# Two helices against the helical face of UV-B-induced protein At3g17800

## The surface and the starting design

The binder covers a broad, mostly helical face of the target, the chloroplastic-like UV-B-induced protein At3g17800 from an asterid plant. This surface is mixed. Greasy side chains and small alanines form its middle, while lysines, glutamates, glutamines and a histidine supply charge and polarity around them. A binder here has to bury apolar side chains and still satisfy polar neighbours.

The structures and binding outcomes below were all computed; none of them has been measured.

Target sequence: MYMLISYKFSGIRVHLIPRLSKCMYYGRLEIWPCKDWELESIHSCEVLEMVREHLTTVLGWKEKSNVADNWTPTEVQKFKLCQVYAASVLYGYFLKSASLRHHLEKKLDHINPYLDIASYNQLLLSEIRSLGSEIAPFGRISGTQSTSVGQIPLLHEKKQDKLKYYVMNFDPETLQMCAKPKSKEALNLIEKHSYALFGDKNTGLVASDEVILTSLASLKRIVLEAIAFGSFLWDAEEYVRTVYKLKEN

Starting binder, a 65-residue minibinder: MSLREEAEKLLKEIEEEMKKGKDKRKWAFLYIIITFVFDALATGDPGLDNYIKMHLAFIKSEIKD

Here is the predicted structure of the unmutated complex.
Amino acid sequence: MYMLISYKFSGIRVHLIPRLSKCMYYGRLEIWPCKDWELESIHSCEVLEMVREHLTTVLGWKEKSNVADNWTPTEVQKFKLCQVYAASVLYGYFLKSASLRHHLEKKLDHINPYLDIASYNQLLLSEIRSLGSEIAPFGRISGTQSTSVGQIPLLHEKKQDKLKYYVMNFDPETLQMCAKPKSKEALNLIEKHSYALFGDKNTGLVASDEVILTSLASLKRIVLEAIAFGSFLWDAEEYVRTVYKLKEN
Amino acid sequence: MSLREEAEKLLKEIEEEMKKGKDKRKWAFLYIIITFVFDALATGDPGLDNYIKMHLAFIKSEIKD
């Protein structure tokens, strides 16, 4: 599963960071090149809106100032960075899961009593193939906007149709279904990757009092990578389940 | 039950399981996530309630396993 995620990162020309020590220069954590555009490009417009809100939230907790300089030196506790990273991986996984659920429900809502059963079945099969394409080729996730907007319902872009409000209305069962990785392998990978990135070599635990000197640009890069990791984890989990299902048959 | 009360209940469960020494990586990871939840609660920002609910749902699901 990790190799599939690393392959996905290579597909957008981003090198997945294996541990923070690989990015330490002169006692400072610096990540070059930042690759912000590449890391954001994997998300649909609705997901990207929520990703940017997440960035503002988690980076703003540290920076209750109006300074906008991305290269201003800053200090962060390693444990706090680990918390934000792990939470961002889970959030990236959640957003991917919720987005695909939302897309399917929007397509089904556009199925109308004027459609016969044969047309309904063809439309459903088309949606399944579109979801498959959006999983495989990254840039086609944003095609949801083009397909939904350009074909039928120009007037269906209501506030209530936004992913943000869709997620806010989840019942507890739906929230859990989207938040939890479907396999123990995926969960174990999140844990192992987080500990490999931030953990002490000897204990595998993150020291609570260690401070890292870094920049806003590097912090943003780490959070964007975490979200992308979670999104690609969903893809890798789905791929592995599909492959194993075919082998058992 | 408030989100803070729910988070406090889950923190107690995580701390008790950490004392047992089984599945150390799992419980340490859940501890990382629950402490993120408390940091979000400490802001007092109601715009974070969906963040908090999502992470609490994850933690509850993993404790049941």
């Amino acid at each position: 599963m990790y190799m599939l995620i690393s392959y996905k990162f290579s597909g957008i020309r981003v090198h997945l960071i294996p541990r923070l020590s690989k990015c330490m220069y002169y006692g400072r954590l610096e990540i070059w090149p930042c690759k912000d555009w590449e890391l954001e490009s994997i998300h649909s417009c609705e997901v990207l809106e929520m990703v940017r809100e997440h960035l503002t939230t988690v980076l703003g907790w540290k920076e209750k100032s109006n300074v906008a300089d991305n290269w201003t030196p800053t200090e962060v506790q390693k444990f706090k960075l680990c918390q934000v990273y792990a939470a961002s991986v889970l959030y990236g996984y959640f957003l991917k899961s919720a987005s695909l659920r939302h897309h399917l429900e929007k397509k089904l809502d556009h199925i109308n009593p004027y459609l016969d059963i044969a047309s309904y079945n063809q439309l459903l099969l088309s949606e399944i193939r579109s979801l498959g394409s959006e999983i495989a080729p990254f840039g086609r996730i944003s095609g949801t906007q083009s397909t939904s907007v350009g074909q039928i319902p120009l007037l269906h872009e209501k506030k209530q149709d936004k992913l943000k409000y869709y997620v806010m209305n989840f019942d507890p069962e739906t929230l859990q279904m989207c938040a939890k990785p479907k396999s123990k392998e995926a969960l174990n990978l999140i844990e192992k990757h987080s500990y490999a990135l931030f953990g002490d070599k000897n204990t595998g635990l993150v020291a609570s009092d260690e401070v890292i000197l870094t920049s806003l640009a590097s912090l943003k890069r780490i959070v964007l990578e975490a979200i992308a990791f979670g999104s690609f984890l969903w893809d890798a989990e789905e791929y592995v389940r599909t492959v194993y299902k075919l082998k058992e048959n | 039950m408030s989100l803070r009360e729910e988070a406090e209940k889950l923190l107690k469960e995580i701390e008790e399981e950490m004392k047992k020494g089984k599945d150390k990586r799992k419980w340490a990871f859940l501890y990382i996530i629950i402490t993120f939840v408390f940091d979000a609660l400490a802001t007092g920002d109601p715009g974070l309630d969906n963040y908090i609910k999502m992470h609490l749902a994850f933690i509850k699901s993993e404790i049941k396993d």

The binder's second and third helices make the modelled contact. On helix 2, Phe29, Ile32, Ile33 and Phe36 lie against target residues that include Ala86, Leu90, Ile190 and Phe79, while Thr35 hydrogen-bonds to the target's Gln83. On helix 3, Tyr51 meets the target's His54, Phe58 sits against Leu90, Pro181 and Leu187, and Glu62 forms a salt bridge with Lys180. Each variant below was compared with the incumbent, the best design up to that point.

## Along helix 3: positions 62, 51 and 64

The first variant, E62V, changed a residue near the end of helix 3. It scored above the incumbent, a clear predicted gain, and became the new incumbent. Glu62 had paired with the target's Lys180 and rested on its Leu187. Val62 gave up the salt bridge but kept the leucine contact. The binder's Ser61 also lost hydrogen bonds to the target's Gln176 and Lys180, while His55 gained one to the backbone of Ala87. A likely reason for the gain is that an apolar side chain suits Leu187 better than a charged one.

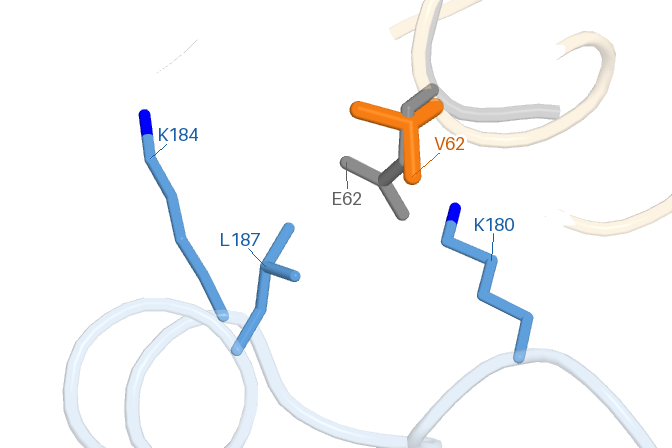
E62V, with the old side chain in gray, the new one in orange and the target's Lys180, Lys184 and Leu187 in blue. In every panel, a dashed line is a polar contact in that particular model; a bond that most other predictions lack is treated as absent in the text.

Y51F came next, near the start of helix 3. This variant scored far below the incumbent, a large predicted loss, and was not kept. Tyr51 had hydrogen-bonded to the target's His54 and packed against His54 and Tyr91. Phe51 kept the packing but, without a hydroxyl, could not keep the hydrogen bond. That missing bond probably contributed, although contacts made by the binder's Tyr31, Ile32 and Met54 also disappeared from the model.

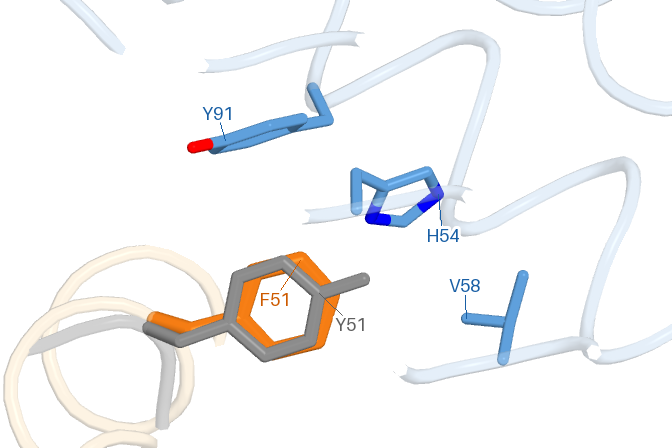
Y51F beside the target's His54, Val58 and Tyr91.

The K64R variant altered the second-to-last residue of the binder. Its predicted score was level with the incumbent's, which stayed in place. Lys64 had only grazed the target's Gln176, and Arg64 did the same. Both side chains are long and positively charged, so the swap presumably changed little that the target could sense.

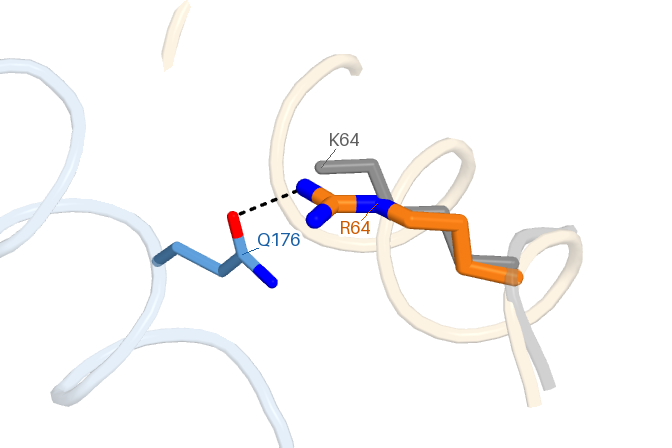
K64R near the target's Gln176.

## Helix 2 at position 29

F29A shortened a side chain in the first half of helix 2. The predicted loss was large, and the incumbent was retained. Phe29 had packed against the target's Ala86, Ile190 and Glu191. With Ala29, the model no longer settled on a placement it could support, so there are no reliable new contacts to compare. Alanine is much smaller than phenylalanine, and the lost bulk is a plausible cause.

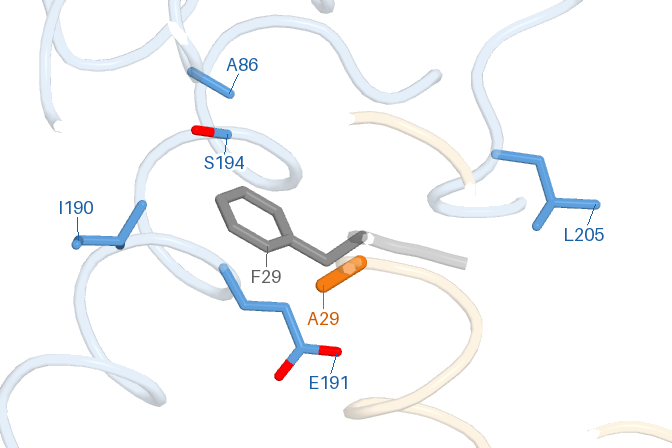
F29A with the target's Ala86, Ile190, Glu191, Ser194 and Leu205.

F29T put a small, partly polar residue at the same position. It too scored far below the incumbent in the predictions and was set aside. Thr29 touched Glu191 but no longer reached the target's Ala86 or Ile190. Its small size and polar hydroxyl probably suit those apolar neighbours poorly. Elsewhere, the binder's Leu48 lost its contact with the target's Thr57.

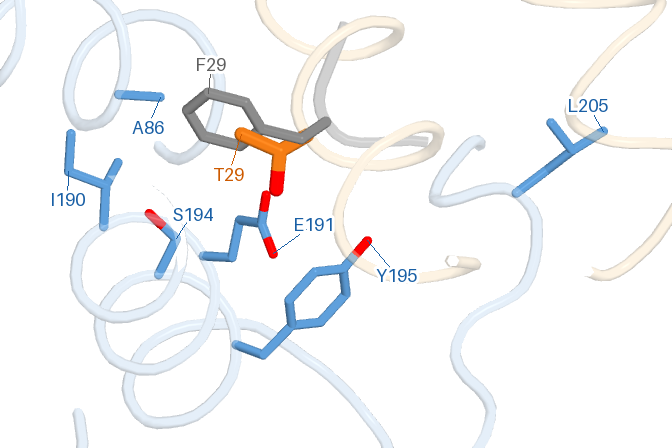
F29T with the target's Ala86, Ile190, Glu191, Ser194, Tyr195 and Leu205.

## The middle of the interface: positions 55 and 35

The H55I variant changed a residue midway along helix 3. It scored below the incumbent, a plain predicted loss, so His55 remained. The histidine side chain had hydrogen-bonded to the backbone of the target's Ala87 and packed against that residue. Ile55 has no polar group with which to make such a bond, and it made only slight contact with Ala87. This may explain the loss in part. Phe29 and Ile32 of the binder gained contacts, but Met54 lost one with the target's Leu175.

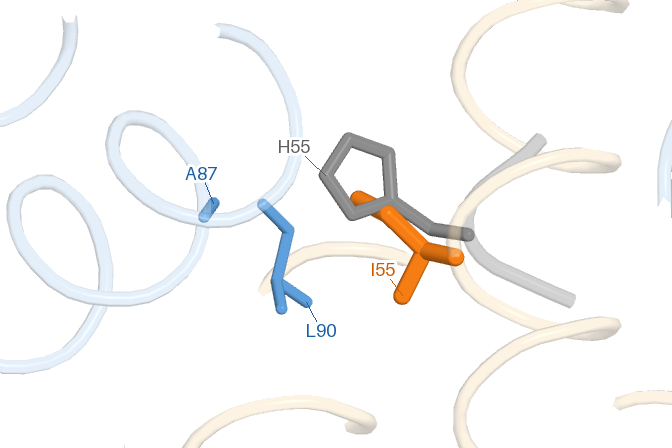
H55I beside the target's Ala87 and Leu90.

T35V replaced a residue in the middle of helix 2 with one of similar size. The result was a large predicted loss, and the incumbent held. Thr35 had hydrogen-bonded to the target's Gln83, whereas Val35 merely packed against it. With so little change in bulk, the likeliest reason is the loss of polarity opposite a polar glutamine.

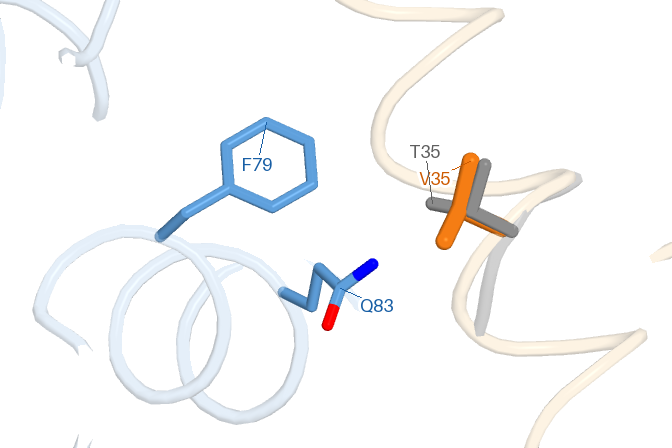
T35V with the target's Phe79 and Gln83.

## Helix 2 again: positions 29 and 25

F29L returned to position 29 with another apolar side chain. The variant scored about the same as the incumbent, with no meaningful predicted change, and Phe29 was retained. Leu29 still packed against the target's Ile190 and Glu191, though not Ala86. Leucine is apolar and bulkier than alanine or threonine, which may be why it was tolerated. The binder's Leu48 again lost its contact with Thr57, so that loss alone is unlikely to account for the poor showing of F29T.

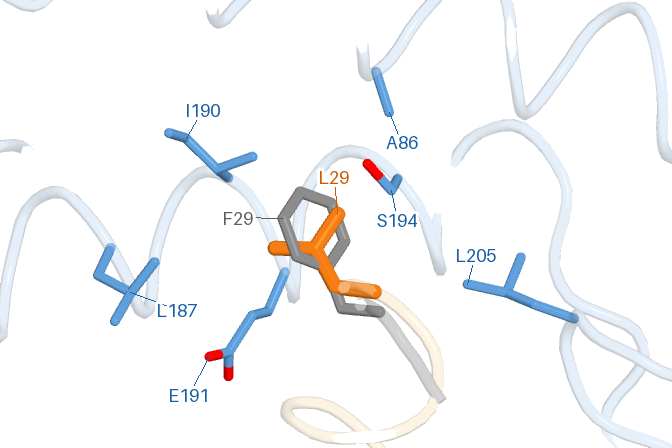
F29L with the target's Ala86, Leu187, Ile190, Glu191, Ser194 and Leu205.

R25E reversed the charge at the beginning of helix 2. Predicted binding was essentially unchanged, and the incumbent carried on. Arg25 had packed against the target's Tyr195, while Glu25 made only faint contact with Tyr195 and Glu191. The binder's His55 also lost its hydrogen bond to the backbone of Ala87, yet Phe29 and Tyr31 picked up new contacts. Those shifts may have offset one another. The result also cautions against blaming the whole H55I loss on that one hydrogen bond.

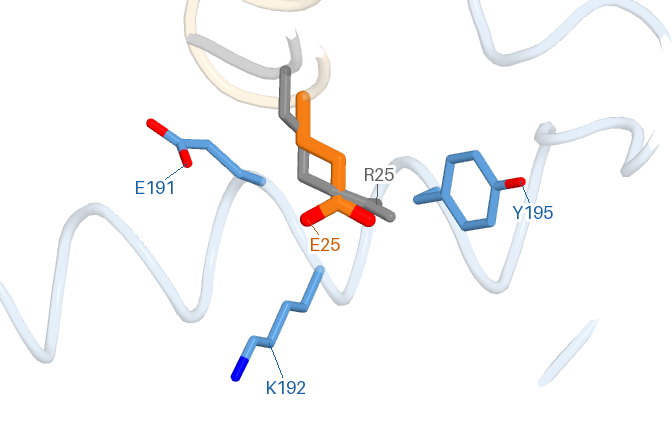
R25E with the target's Glu191, Lys192 and Tyr195.

## Positions 58 and 31

F58N replaced an aromatic residue in the second half of helix 3 with a small polar one. The variant fell far below the incumbent in predicted score and was dropped. Phe58 had packed against the target's Leu90, Ala179, Pro181 and Leu187. No dependable pose emerged with Asn58, so its own contacts cannot be read. An amide in place of an aromatic ring is probably a poor match for such an apolar group of neighbours.

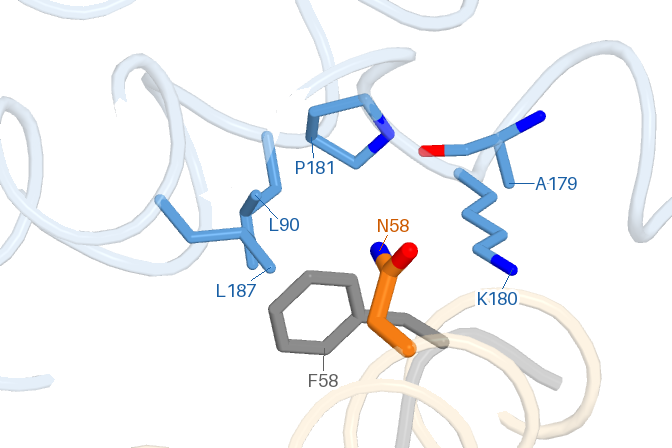
F58N with the target's Leu90, Ala179, Lys180, Pro181 and Leu187.

Y31H swapped one ring for a smaller, more polar one on helix 2. It scored on a par with the incumbent, with no real predicted gain or loss, and Tyr31 stayed. The tyrosine had packed against the target's Phe79, whereas His31 held no steady contact with the target. That single contact therefore seems to contribute little to the predicted binding.

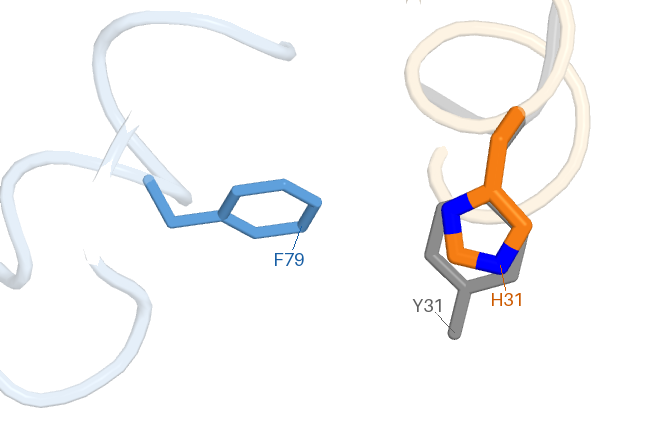
Y31H near the target's Phe79.

## The apolar side of helix 2: positions 29 and 33

F29N tested a polar amide at position 29. This brought another large predicted loss, and the incumbent was kept. The packing of Phe29 against Ala86, Ile190 and Glu191 had no trustworthy counterpart, because the variant's placement was not reliably modelled. Asparagine is both smaller and more polar than phenylalanine, which probably counts against it here.

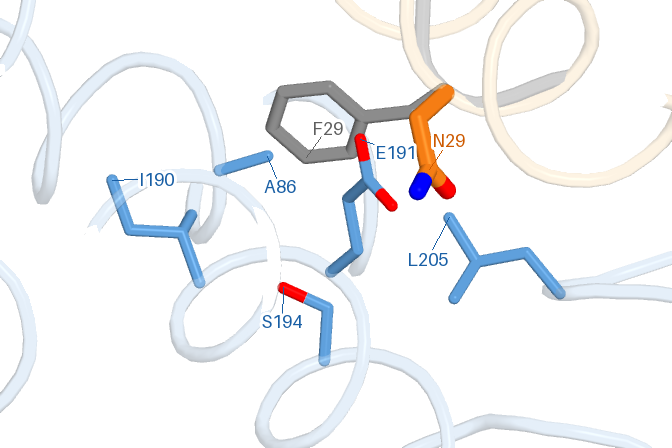
F29N, laid onto the earlier design's pose, with the target's Ala86, Ile190, Glu191, Ser194 and Leu205.

I33K placed a positive charge further along the same helix. It scored far below the incumbent, again a large predicted loss, and was not carried forward. Ile33 had packed against the target's Ala86 and Leu90. Lys33 instead hydrogen-bonded to the backbone of Ala86. A charged side chain is a likely misfit beside alanine and leucine, and the new bond evidently did not compensate. Contacts made by the binder's Met54, His55 and Ala57 were lost as well, so the damage may not be purely local.

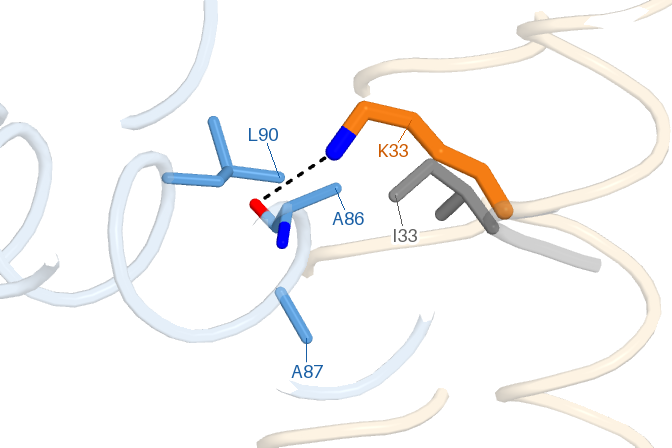
I33K with the target's Ala86, Ala87 and Leu90.

## The end of helix 3: positions 61 and 58

S61E introduced a negative charge near the end of helix 3. The variant scored below the incumbent, a plain predicted loss, and Ser61 was retained. The serine had packed against the target's Gln176 and Lys180. Glu61 kept both contacts and added a hydrogen bond to Gln176. On paper that looks like an improvement, especially beside a lysine, so the contacts do not explain the result.

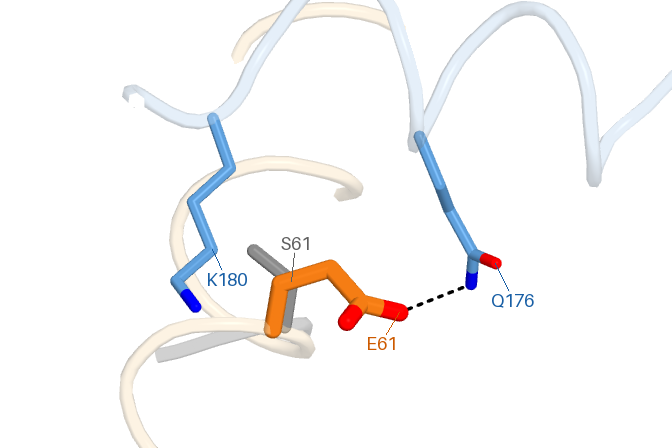
S61E with the target's Gln176 and Lys180.

F58E put a negative charge at position 58. Its predicted score was far below the incumbent's, and Phe58 stayed. As with asparagine there, the model offered no secure placement, leaving nothing to set against the old packing on Leu90, Ala179, Pro181 and Leu187. A charged group is probably unwelcome among those mostly apolar residues.

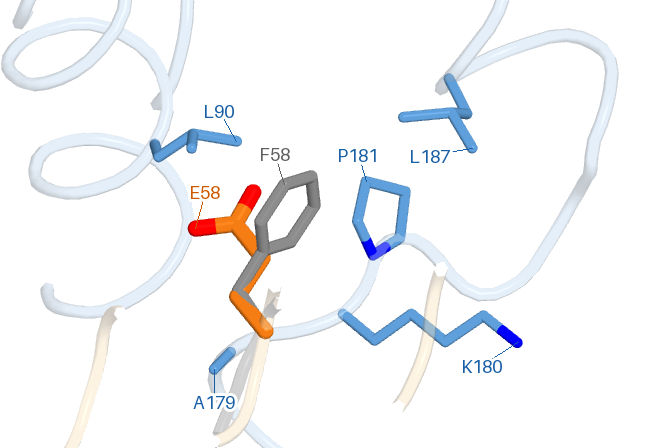
F58E, laid onto the earlier design's pose, with the target's Leu90, Ala179, Lys180, Pro181 and Leu187.

## Aromatic positions 36 and 58

F36L exchanged an aromatic residue on helix 2 for a smaller apolar one. It scored below the incumbent, a plain predicted loss, and was not adopted. Phe36 had packed against the target's Val58, Gln83 and Ala87. Leu36 kept Gln83 and shifted towards Trp61 and Val84. The loss of the ring may matter, but the binder's Tyr31, Tyr51 and His55 also lost contacts, so the cause remains uncertain.

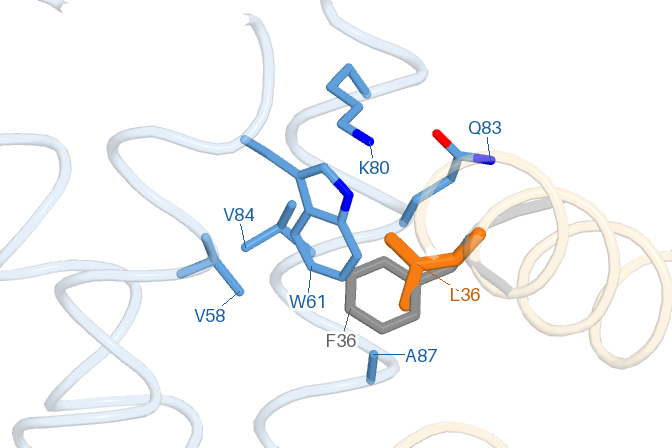
F36L with the target's Val58, Trp61, Lys80, Gln83, Val84 and Ala87.

F58Y kept the ring at position 58 and added a hydroxyl. The variant scored above the incumbent, a clear predicted gain, and took its place. Tyr58 still packed against the target's Leu90 and Leu187, exchanged Ala179 and Pro181 for Ile190, and hydrogen-bonded to the backbone of Leu187. An aromatic ring that also carries a polar group probably suits this spot. Around it, Phe29 and Ile32 gained contacts, while Ile33 and Phe36 lost some.

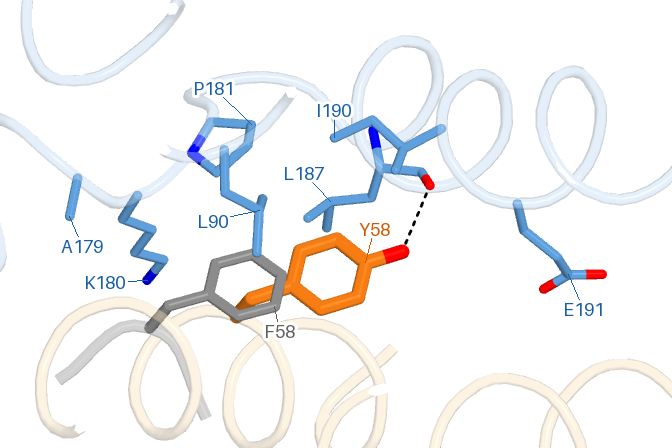
F58Y with the target's Leu90, Ala179, Lys180, Pro181, Leu187, Ile190 and Glu191.

## The finished complex

The best design overall carries two replacements, E62V and F58Y, and its predicted score is far above that of the starting binder. The modelled interface is confident. Tyr58 and Val62 both meet the target's Leu187, Thr35 and Tyr51 keep their hydrogen bonds to Gln83 and His54, and Phe29 spans Ala86, Ile190, Glu191, Ser194 and Tyr195.

Final binder: MSLREEAEKLLKEIEEEMKKGKDKRKWAFLYIIITFVFDALATGDPGLDNYIKMHLAYIKSVIKD

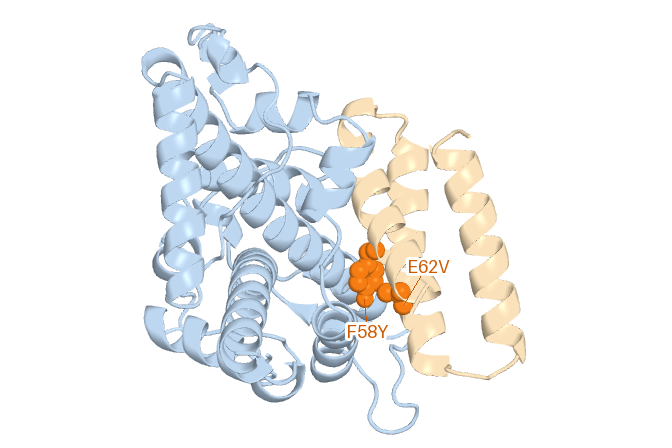
The whole final complex, with the target in pale blue, the binder in pale orange and the side chains that differ from the start as orange spheres.

## What this target wants from a binder

The predictions favor an apolar core edged with a few well-placed polar groups. Position 29 needs apolar bulk: phenylalanine and leucine scored alike, while alanine, threonine and asparagine cost a great deal. Position 58 calls for an aromatic ring, with tyrosine ahead of phenylalanine and both far ahead of asparagine and glutamate. Isoleucine is strongly preferred to lysine at position 33, and phenylalanine to leucine at position 36, though in both cases contacts shifted elsewhere too. At position 62, near the target's Leu187, valine beat glutamate despite the lost salt bridge.

Polar groups matter where they meet a polar partner. Threonine at position 35, facing the target's Gln83, and tyrosine at position 51, facing its His54, were both much better than close apolar relatives. Histidine at position 55 was preferred to isoleucine, but its hydrogen bond is probably not the whole story.

Positions 25, 31 and 64 appear tolerant of the single changes tried, which makes them reasonable places to adjust other properties. The things to avoid are charge or small polar groups within the apolar core, and the removal of a hydrogen-bonding group just because its replacement has a similar shape. An added charge or hydrogen bond is no guarantee either: glutamate at position 61 gained a bond and still scored lower, for reasons the contacts leave open.